The target is a bacterial pyrimidine/purine nucleoside phosphorylase, or possibly one domain of it. The site is mostly beta strand with a few loop residues, and it mixes aromatic rings, small polar side chains and glutamates. The binder is a 118-residue nanobody, numbered sequentially rather than by an antibody scheme. All structures and binding effects here are computed, not observed.

Target sequence: MIAVNQYFEGKVKSMSFENSQGQVTSGVMDVGEYTFSTTKNELMQVICGELSVKLAGQDSYSSYPSGTEFTVAANAEFEVSVKQQTAYLCFYR

Starting nanobody: QVKLEESGGGLVQAGGSLRLSCAASGSTRSLDAMGWFRQAPGKEREFVADISVRSGSTYYADSVKGRFTIYRDNYKNTVYLQMNSLKPEDTAVYYCNAANIRRNVNYWGQGTQVTVSS

This is the structural model for those sequences.
Amino acid sequence: MIAVNQYFEGKVKSMSFENSQGQVTSGVMDVGEYTFSTTKNELMQVICGELSVKLAGQDSYSSYPSGTEFTVAANAEFEVSVKQQTAYLCFYR
Amino acid sequence: QVKLEESGGGLVQAGGSLRLSCAASGSTRSLDAMGWFRQAPGKEREFVADISVRSGSTYYADSVKGRFTIYRDNYKNTVYLQMNSLKPEDTAVYYCNAANIRRNVNYWGQGTQVTVSS
């Protein structure tokens, strides 16, 4: 059974699973501003839409449109600005 | 592991107020969100309110906007739900929820009964 979890009144919805690529989360973020934390290194792939991301230690947001990816260090905090509903994959390393 | 303990439920007359508390203990540094869901008999569990542990942003179901307020005490890893202008429709078991969103890991309390009599 694949469970769907939601956060912030459904503004973030995601599913986690495991396959030959390891642990994976697939999700969608609605329009909004979010701050998240990590426990492991994460590879984030933007599948459809665009995320504007401010990583720890950066002064400004960088844009990641569909087909791009970025990494977030373990035990870090990062900010995401979303201007349109955006789908992503997250891999844990 | 995160452990959640709710308190503050009870019986109250319509129009009254209650404040629910949920204290988180254990591995709480990884939490991104804390909040409340409720379940009435014969119904599915529904979202009530949550708060971002990181930004402090609050979110509410339409049915409780203007009546309920969620807030957090960062020192104690405790979230509160102030419930004002209570209606019989608010009668439910209220469950505290805490989550690490990136890992999609959710923790649940045992629930506290809120009963609103007319």
């Amino acid at each position: 059974m694949i469970a769907v979890n939601q956060y912030f009144e459904g503004k973030v919805k995601s599913m986690s699973f495991e396959n030959s690529q390891g642990q994976v989360t697939s999700g969608v973020m609605d329009v909004g501003e979010y701050t998240f934390s990590t426990t492991k290194n994460e590879l984030m792939q933007v599948i459809c839409g665009e995320l504007s991301v401010k990583l720890a230690g950066q002064d400004s947001y960088s844009s990641y449109p569909s087909g791009t990816e970025f990494t977030v260090a373990a035990n870090a905090e990062f900010e995401v600005s979303v201007k349109q509903q955006t789908a992503y994959l997250c891999f844990y390393r | 592991q995160v452990k959640l303990e709710e308190s503050g439920g009870g019986l109250v007359q319509a129009g009254g107020s209650l404040r629910l508390s949920c204290a988180a203990s254990g591995s709480t540094r990884s939490l991104d969100a804390m909040g409340w869901f409720r379940q009435a008999p014969g119904k599915e569990r529904e979202f009530v309110a949550d708060i971002s542990v990181r930004s402090g942003s609050t979110y509410y179901a339409d049915s409780v906007k203007g009546r309920f307020t969620i807030y957090r005490d960062n020192y104690k890893n405790t979230v509160y739900l102030q419930m004002n202008s209570l209606k019989p429709e608010d009668t439910a078991v209220y469950y505290c929820n805490a989550a690490n969103i990136r890992r999609n890991v959710n923790y649940w309390g045992q629930g506290t009964q809120v009963t609103v009599s007319s």

The starting design is our first baseline.

## Arg103 to Tyr

In CDR3, Arg103 rests against the target's Tyr92, close to the like charge of Lys40. With Tyr here, the predicted interaction suffers. The variant cannot be placed reliably, so its contacts offer no explanation, but removing a nearby like charge is apparently not enough.

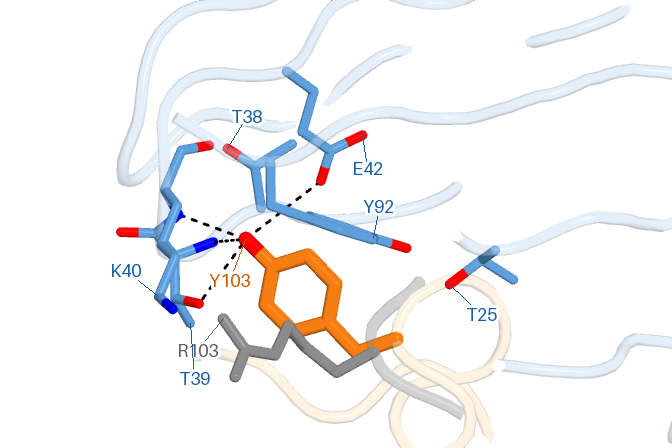
Arg103 to Tyr near target Lys40, Glu42 and Tyr92, with the old side chain gray, the new one orange and target residues blue. Dashes in these pictures mark polar contacts in a single prediction; some don't hold up in repeat predictions, and the text doesn't count them.

## Tyr59 to Gly

Tyr59, in CDR2, lies against the target's Phe8 and Lys11. Our calculations indicate that Gly strongly disfavors complex formation. No dependable binding mode emerges, plausibly because nothing remains of the side chain that covered those two residues.

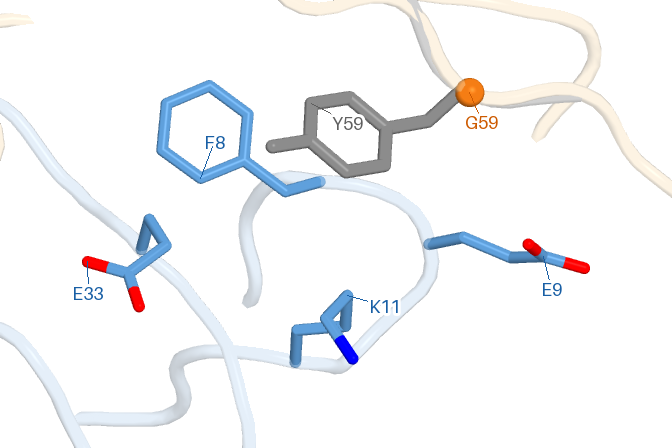
Tyr59 to Gly, overlaid on the baseline pose, with target Phe8, Glu9 and Lys11.

## Arg54 to Thr

Arg54, also in CDR2, touches the target's Thr35, hydrogen-bonds to Ser37 and forms a salt bridge with Glu77. The Thr variant is predicted to bind much worse, and its placement is uncertain. A short, branched side chain may be unable to supply the polar contacts this strand accepts.

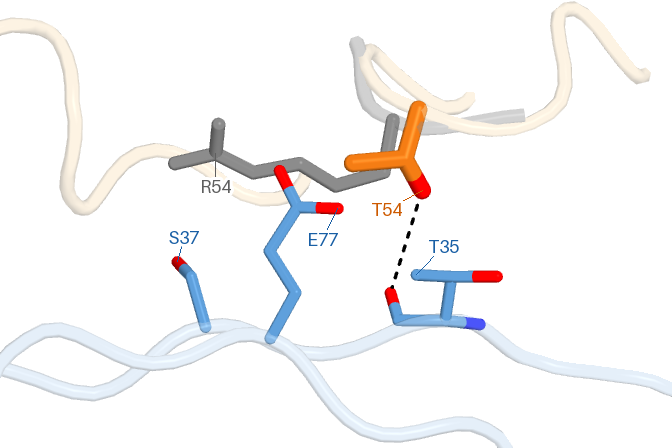
Arg54 to Thr, with target Thr35, Ser37 and Glu77.

## Asn106 to Met

Asn106, in CDR3, hydrogen-bonds to the target's Asn5 and Tyr7 and leans on the Tyr7 ring. With Met, predicted affinity falls sharply. The model settles on no clear complex, probably because a thioether cannot replace the amide's hydrogen bonds.

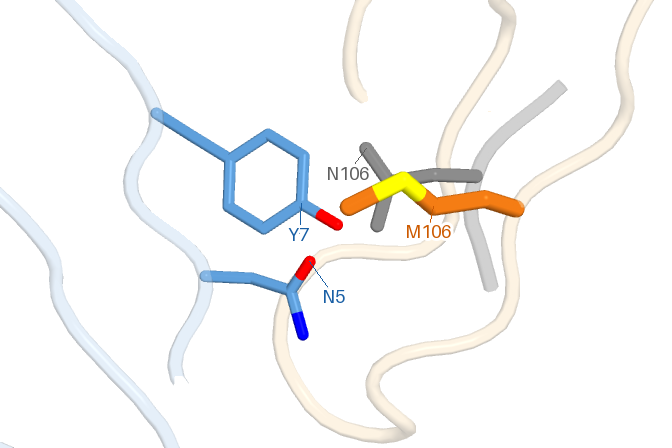
Asn106 to Met, with target Asn5 and Tyr7.

## Asp50 to Thr

Asp50, in CDR2, sits against the target's Phe8 and hydrogen-bonds to its backbone. The change to Thr severely compromises computed affinity and leaves the docking unresolved. A carboxylate is a good acceptor for a backbone NH, and Thr likely lacks the reach or geometry to substitute.

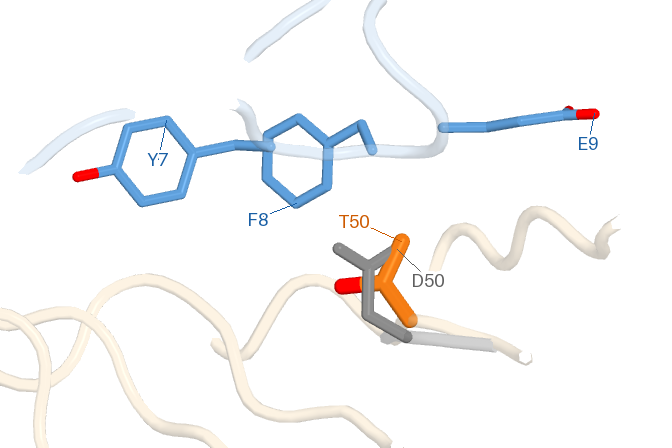
Asp50 to Thr, overlaid on the baseline pose, with target Tyr7, Phe8 and Glu9.

## Tyr59 to Phe

This change removes only the hydroxyl from the ring that meets the target's Phe8 and Lys11. The predicted interaction suffers badly, with no trustworthy arrangement of the chains. The hydroxyl may matter, although the baseline shows no hydrogen bond from it to the target, so the contacts leave this unexplained.

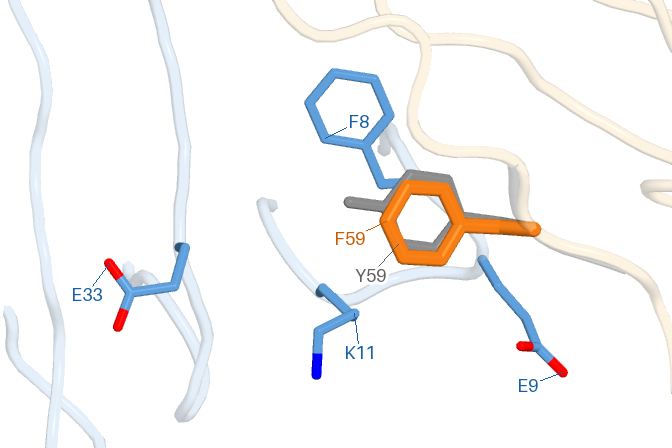
Tyr59 to Phe, overlaid on the baseline pose, with target Phe8, Glu9 and Lys11.

## Tyr59 to Trp

Here a larger ring replaces the tyrosine beside the target's Phe8 and Lys11. The calculations indicate that Trp heavily disfavors the complex, and they find no convincing fit. Taken with Gly and Phe, this suggests a need for tyrosine's particular shape and polar tip.

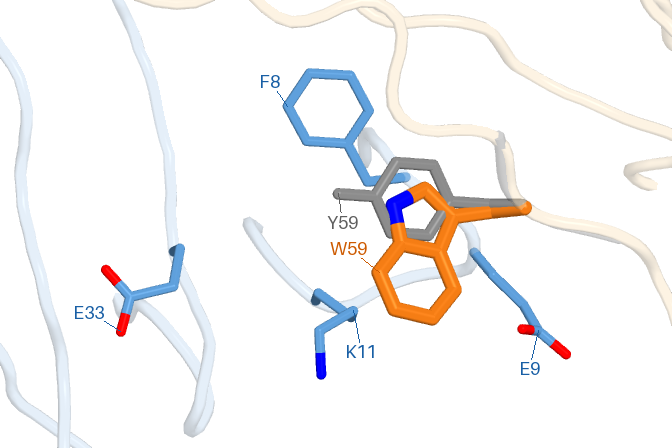
Tyr59 to Trp, overlaid on the baseline pose, with target Phe8, Glu9 and Lys11.

## Arg102 to Pro

Arg102, in CDR3, stretches across the target's Phe36, Glu42, Met44 and Phe78. It forms a salt bridge with Glu42, and its backbone hydrogen-bonds to Tyr92. The Pro variant is predicted to bind better and becomes the baseline.

Pro102 gives up the salt bridge and Met44 but keeps both phenylalanines and the Tyr92 bond. Elsewhere, the binder's Ser30 and Asn100 gain hydrogen bonds to target Ser37, and the Arg103 backbone gains one to Tyr92. A compact nonpolar ring suits the aromatic patch, and it may also hold the loop in a useful conformation.

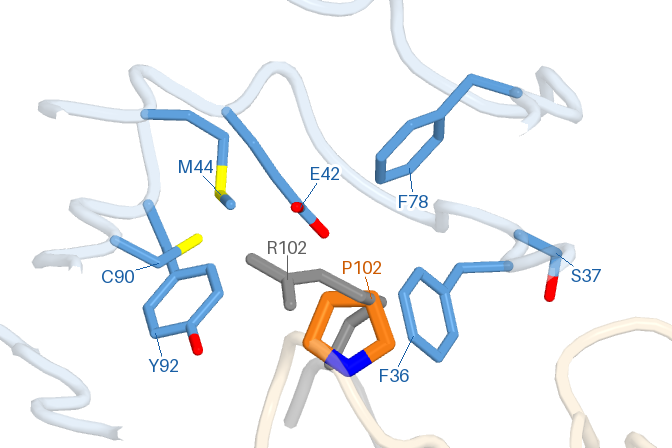
Arg102 to Pro, with target Phe36, Glu42, Met44, Phe78 and Tyr92.

## Asn100 to Arg

Asn100, in CDR3, now hydrogen-bonds to the backbone of target Ser37. With Arg, predicted affinity rises, and the change is carried forward.

Arg100 trades that bond for contact with Thr39, and its neighbors rearrange. The binder's Pro102 and Arg103 lose their backbone bonds to Tyr92, while Arg103 leaves the target's Lys40 and hydrogen-bonds to Thr25. Framework Phe47 also reaches target Gln6. The gain may owe more to this reseating than to Arg100's own contact.

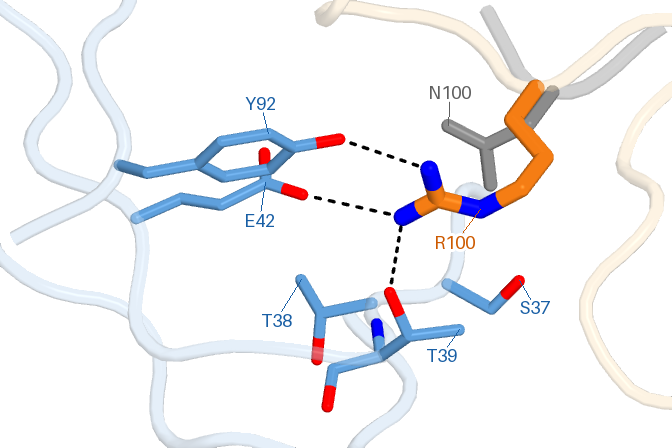
Asn100 to Arg, with target Ser37, Thr38 and Thr39.

## Arg103 to Glu

In this baseline, Arg103 hydrogen-bonds to the target's Thr25 and the Cys90 backbone, and lies along Glu42, Cys90, Phe91 and Tyr92. Glu greatly compromises computed affinity.

Glu103 bonds to Thr39 and Tyr92 instead, and Pro102 regains its Tyr92 bond, but the Thr25 and Cys90 links disappear, as does Phe47's contact with Gln6. The new carboxylate also sits near Glu42, so repulsion probably compounds the loss of arginine's hydrogen-bond donors.

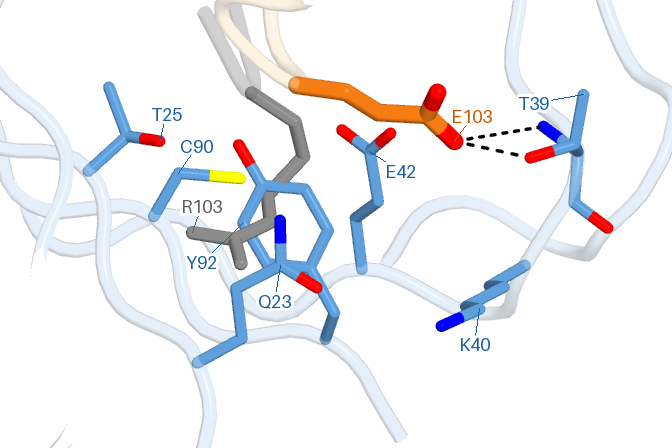
Arg103 to Glu, with target Thr25, Thr39, Glu42, Cys90 and Tyr92.

## Ile101 to Phe

Ile101, in CDR3, nestles among the target's Tyr7, Phe8, Val12 and Phe36. With Phe, the modelled interaction suffers greatly, and the binder has no well-defined seat. The pocket is hydrophobic, but a broad, flat ring is probably the wrong shape for it.

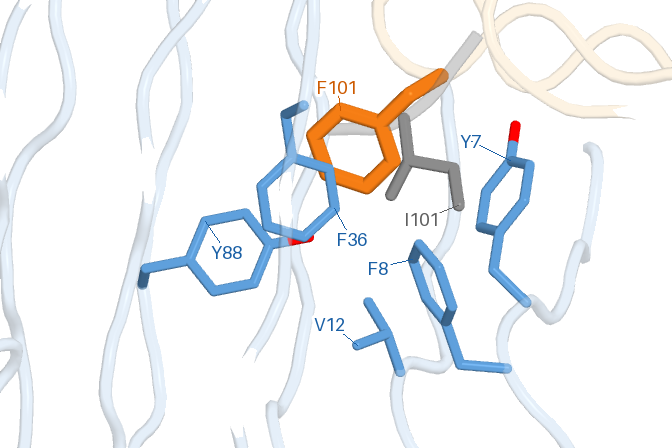
Ile101 to Phe, with target Tyr7, Phe8, Val12 and Phe36.

## Asp32 to Gly

Asp32, in CDR1, touches the target's Phe36 and hydrogen-bonds to both the backbone and side chain of Ser37. Our calculations indicate that Gly strongly disfavors binding, and they yield no credible complex. Removing the carboxylate likely releases an anchor on this strand.

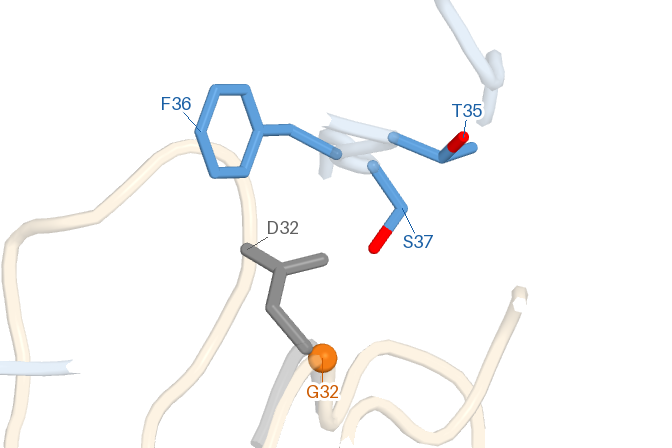
Asp32 to Gly, overlaid on the baseline pose, with target Thr35, Phe36 and Ser37.

## Ile101 to Tyr

Tyr now replaces the isoleucine enclosed by the target's Tyr7, Phe8, Val12 and Phe36. This variant is predicted to bind far worse, with its orientation in doubt. Since Phe fares similarly, ring bulk is a likelier cause than the hydroxyl.

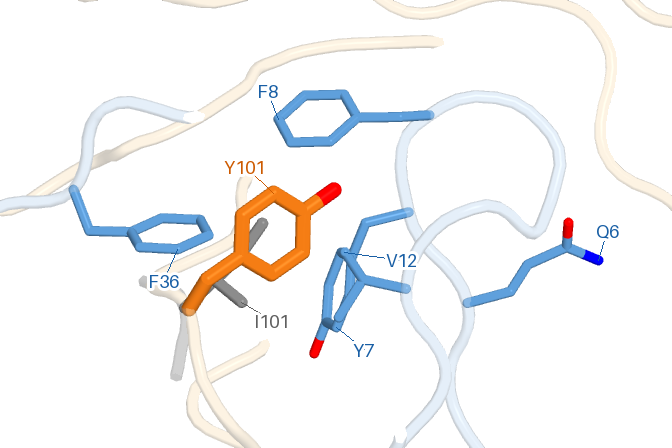
Ile101 to Tyr, overlaid on the baseline pose, with target Tyr7, Phe8, Val12 and Phe36.

## Asp50 to Gly with Asn104 to Met

Asp50 holds the backbone of target Phe8, while Asn104, in CDR3, hydrogen-bonds to Asn5, Tyr7, Ser14 and Ser16 and touches Thr25. With both changes, predicted affinity falls steeply, and no reliable structure results. Each removes a hydrogen-bonding side chain, so we cannot divide the blame, though the Thr variant already suggests that Asp50 matters.

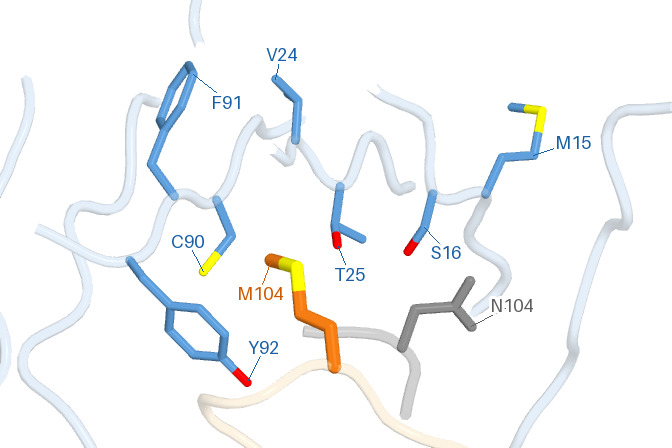
Asn104 to Met, overlaid on the baseline pose, with target Ser16, Thr25 and Cys90.

## Ser30 to Gly with Arg54 to Asn

Ser30, in CDR1, bonds through its backbone to target Ser37. Arg54 lies against Thr35, Ser37 and Glu77, keeping its salt bridge with the last. Together the changes boost computed affinity, giving a new baseline.

Gly30 only grazes Ser37 and Thr39, while Asn54 hydrogen-bonds to Ser37 and the Thr35 backbone. The binder's Arg100 loses Thr39, and Asn104 stops packing against Asn5 but keeps its hydrogen bond there. An amide may match this strand in a way Thr does not, and the salt bridge appears dispensable, but neither change can be credited alone.

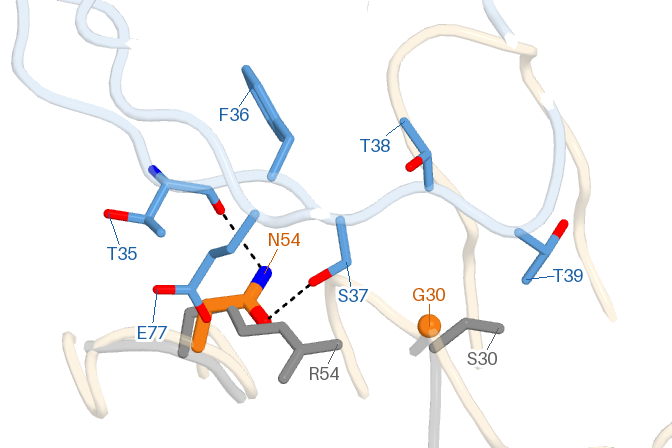
Ser30 to Gly and Arg54 to Asn, with target Thr35, Ser37, Thr39 and Glu77.

## Arg103 to Glu alongside Gly30 and Asn54

Arg103 retains its contacts around the target's Thr25, Glu42 and Cys90 through Tyr92, and its backbone now also bonds to Ser16. With Glu, the predicted interaction again suffers badly.

Glu103 keeps only its packing against Tyr92 and sits near Glu42, while the binder's Pro102 loses a backbone bond to Tyr88. The repeat in a second background supports the inference that an acid is unsuitable here.

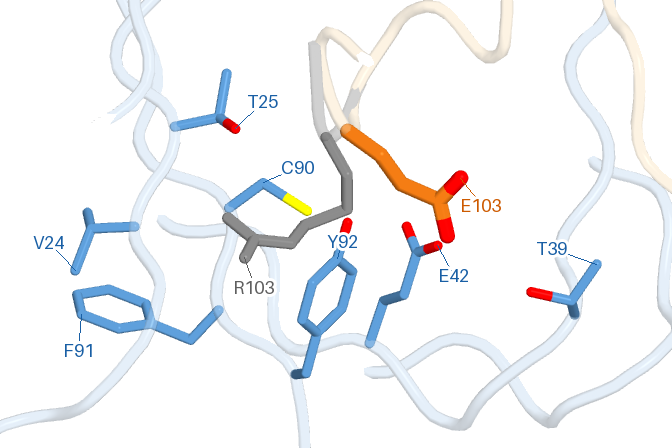
Arg103 to Glu, with target Thr25, Glu42, Cys90, Phe91 and Tyr92.

## What the target wants

The best design carries Ser30 to Gly, Arg54 to Asn, Asn100 to Arg and Arg102 to Pro. It is predicted to bind far better than the start, and its interface is modelled with confidence.

Final nanobody: QVKLEESGGGLVQAGGSLRLSCAASGSTRGLDAMGWFRQAPGKEREFVADISVNSGSTYYADSVKGRFTIYRDNYKNTVYLQMNSLKPEDTAVYYCNAARIPRNVNYWGQGTQVTVSS

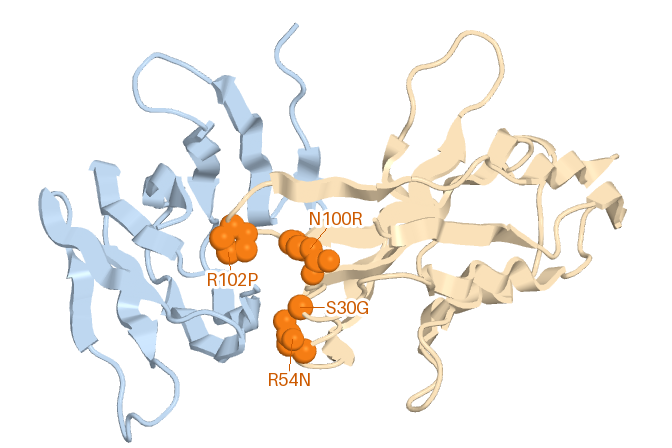
The final complex, with the target pale blue, the binder pale orange and the changed side chains as orange spheres.

The predictions favor compact nonpolar side chains against the target's aromatic patch: Ile101 among Tyr7, Phe8, Val12 and Phe36, and Pro102 on Phe36. Around these they favor well-placed polar groups. The binder's Asp32 and Asp50 engage the backbones of Ser37 and Phe8, and Tyr59 covers Phe8 and Lys11. Asn106 bonds to Tyr7, and Arg103 reaches Thr25 and Cys90 beside Glu42. Asn104 serves the polar cluster of Asn5, Tyr7, Ser14 and Ser16, and Asn54 serves Thr35 and Ser37, though neither is tested alone. Arg100 is favored too, perhaps indirectly.

On the binder, the predictions argue against aromatic rings at 101, Glu or Tyr at 103, Thr at 50 or 54, Gly at 32, Met at 106, and even conservative changes to Tyr59. Shape and hydrogen-bond geometry seem to count for more than the starting salt bridges to Glu42 and Glu77, both of which the best design gives up.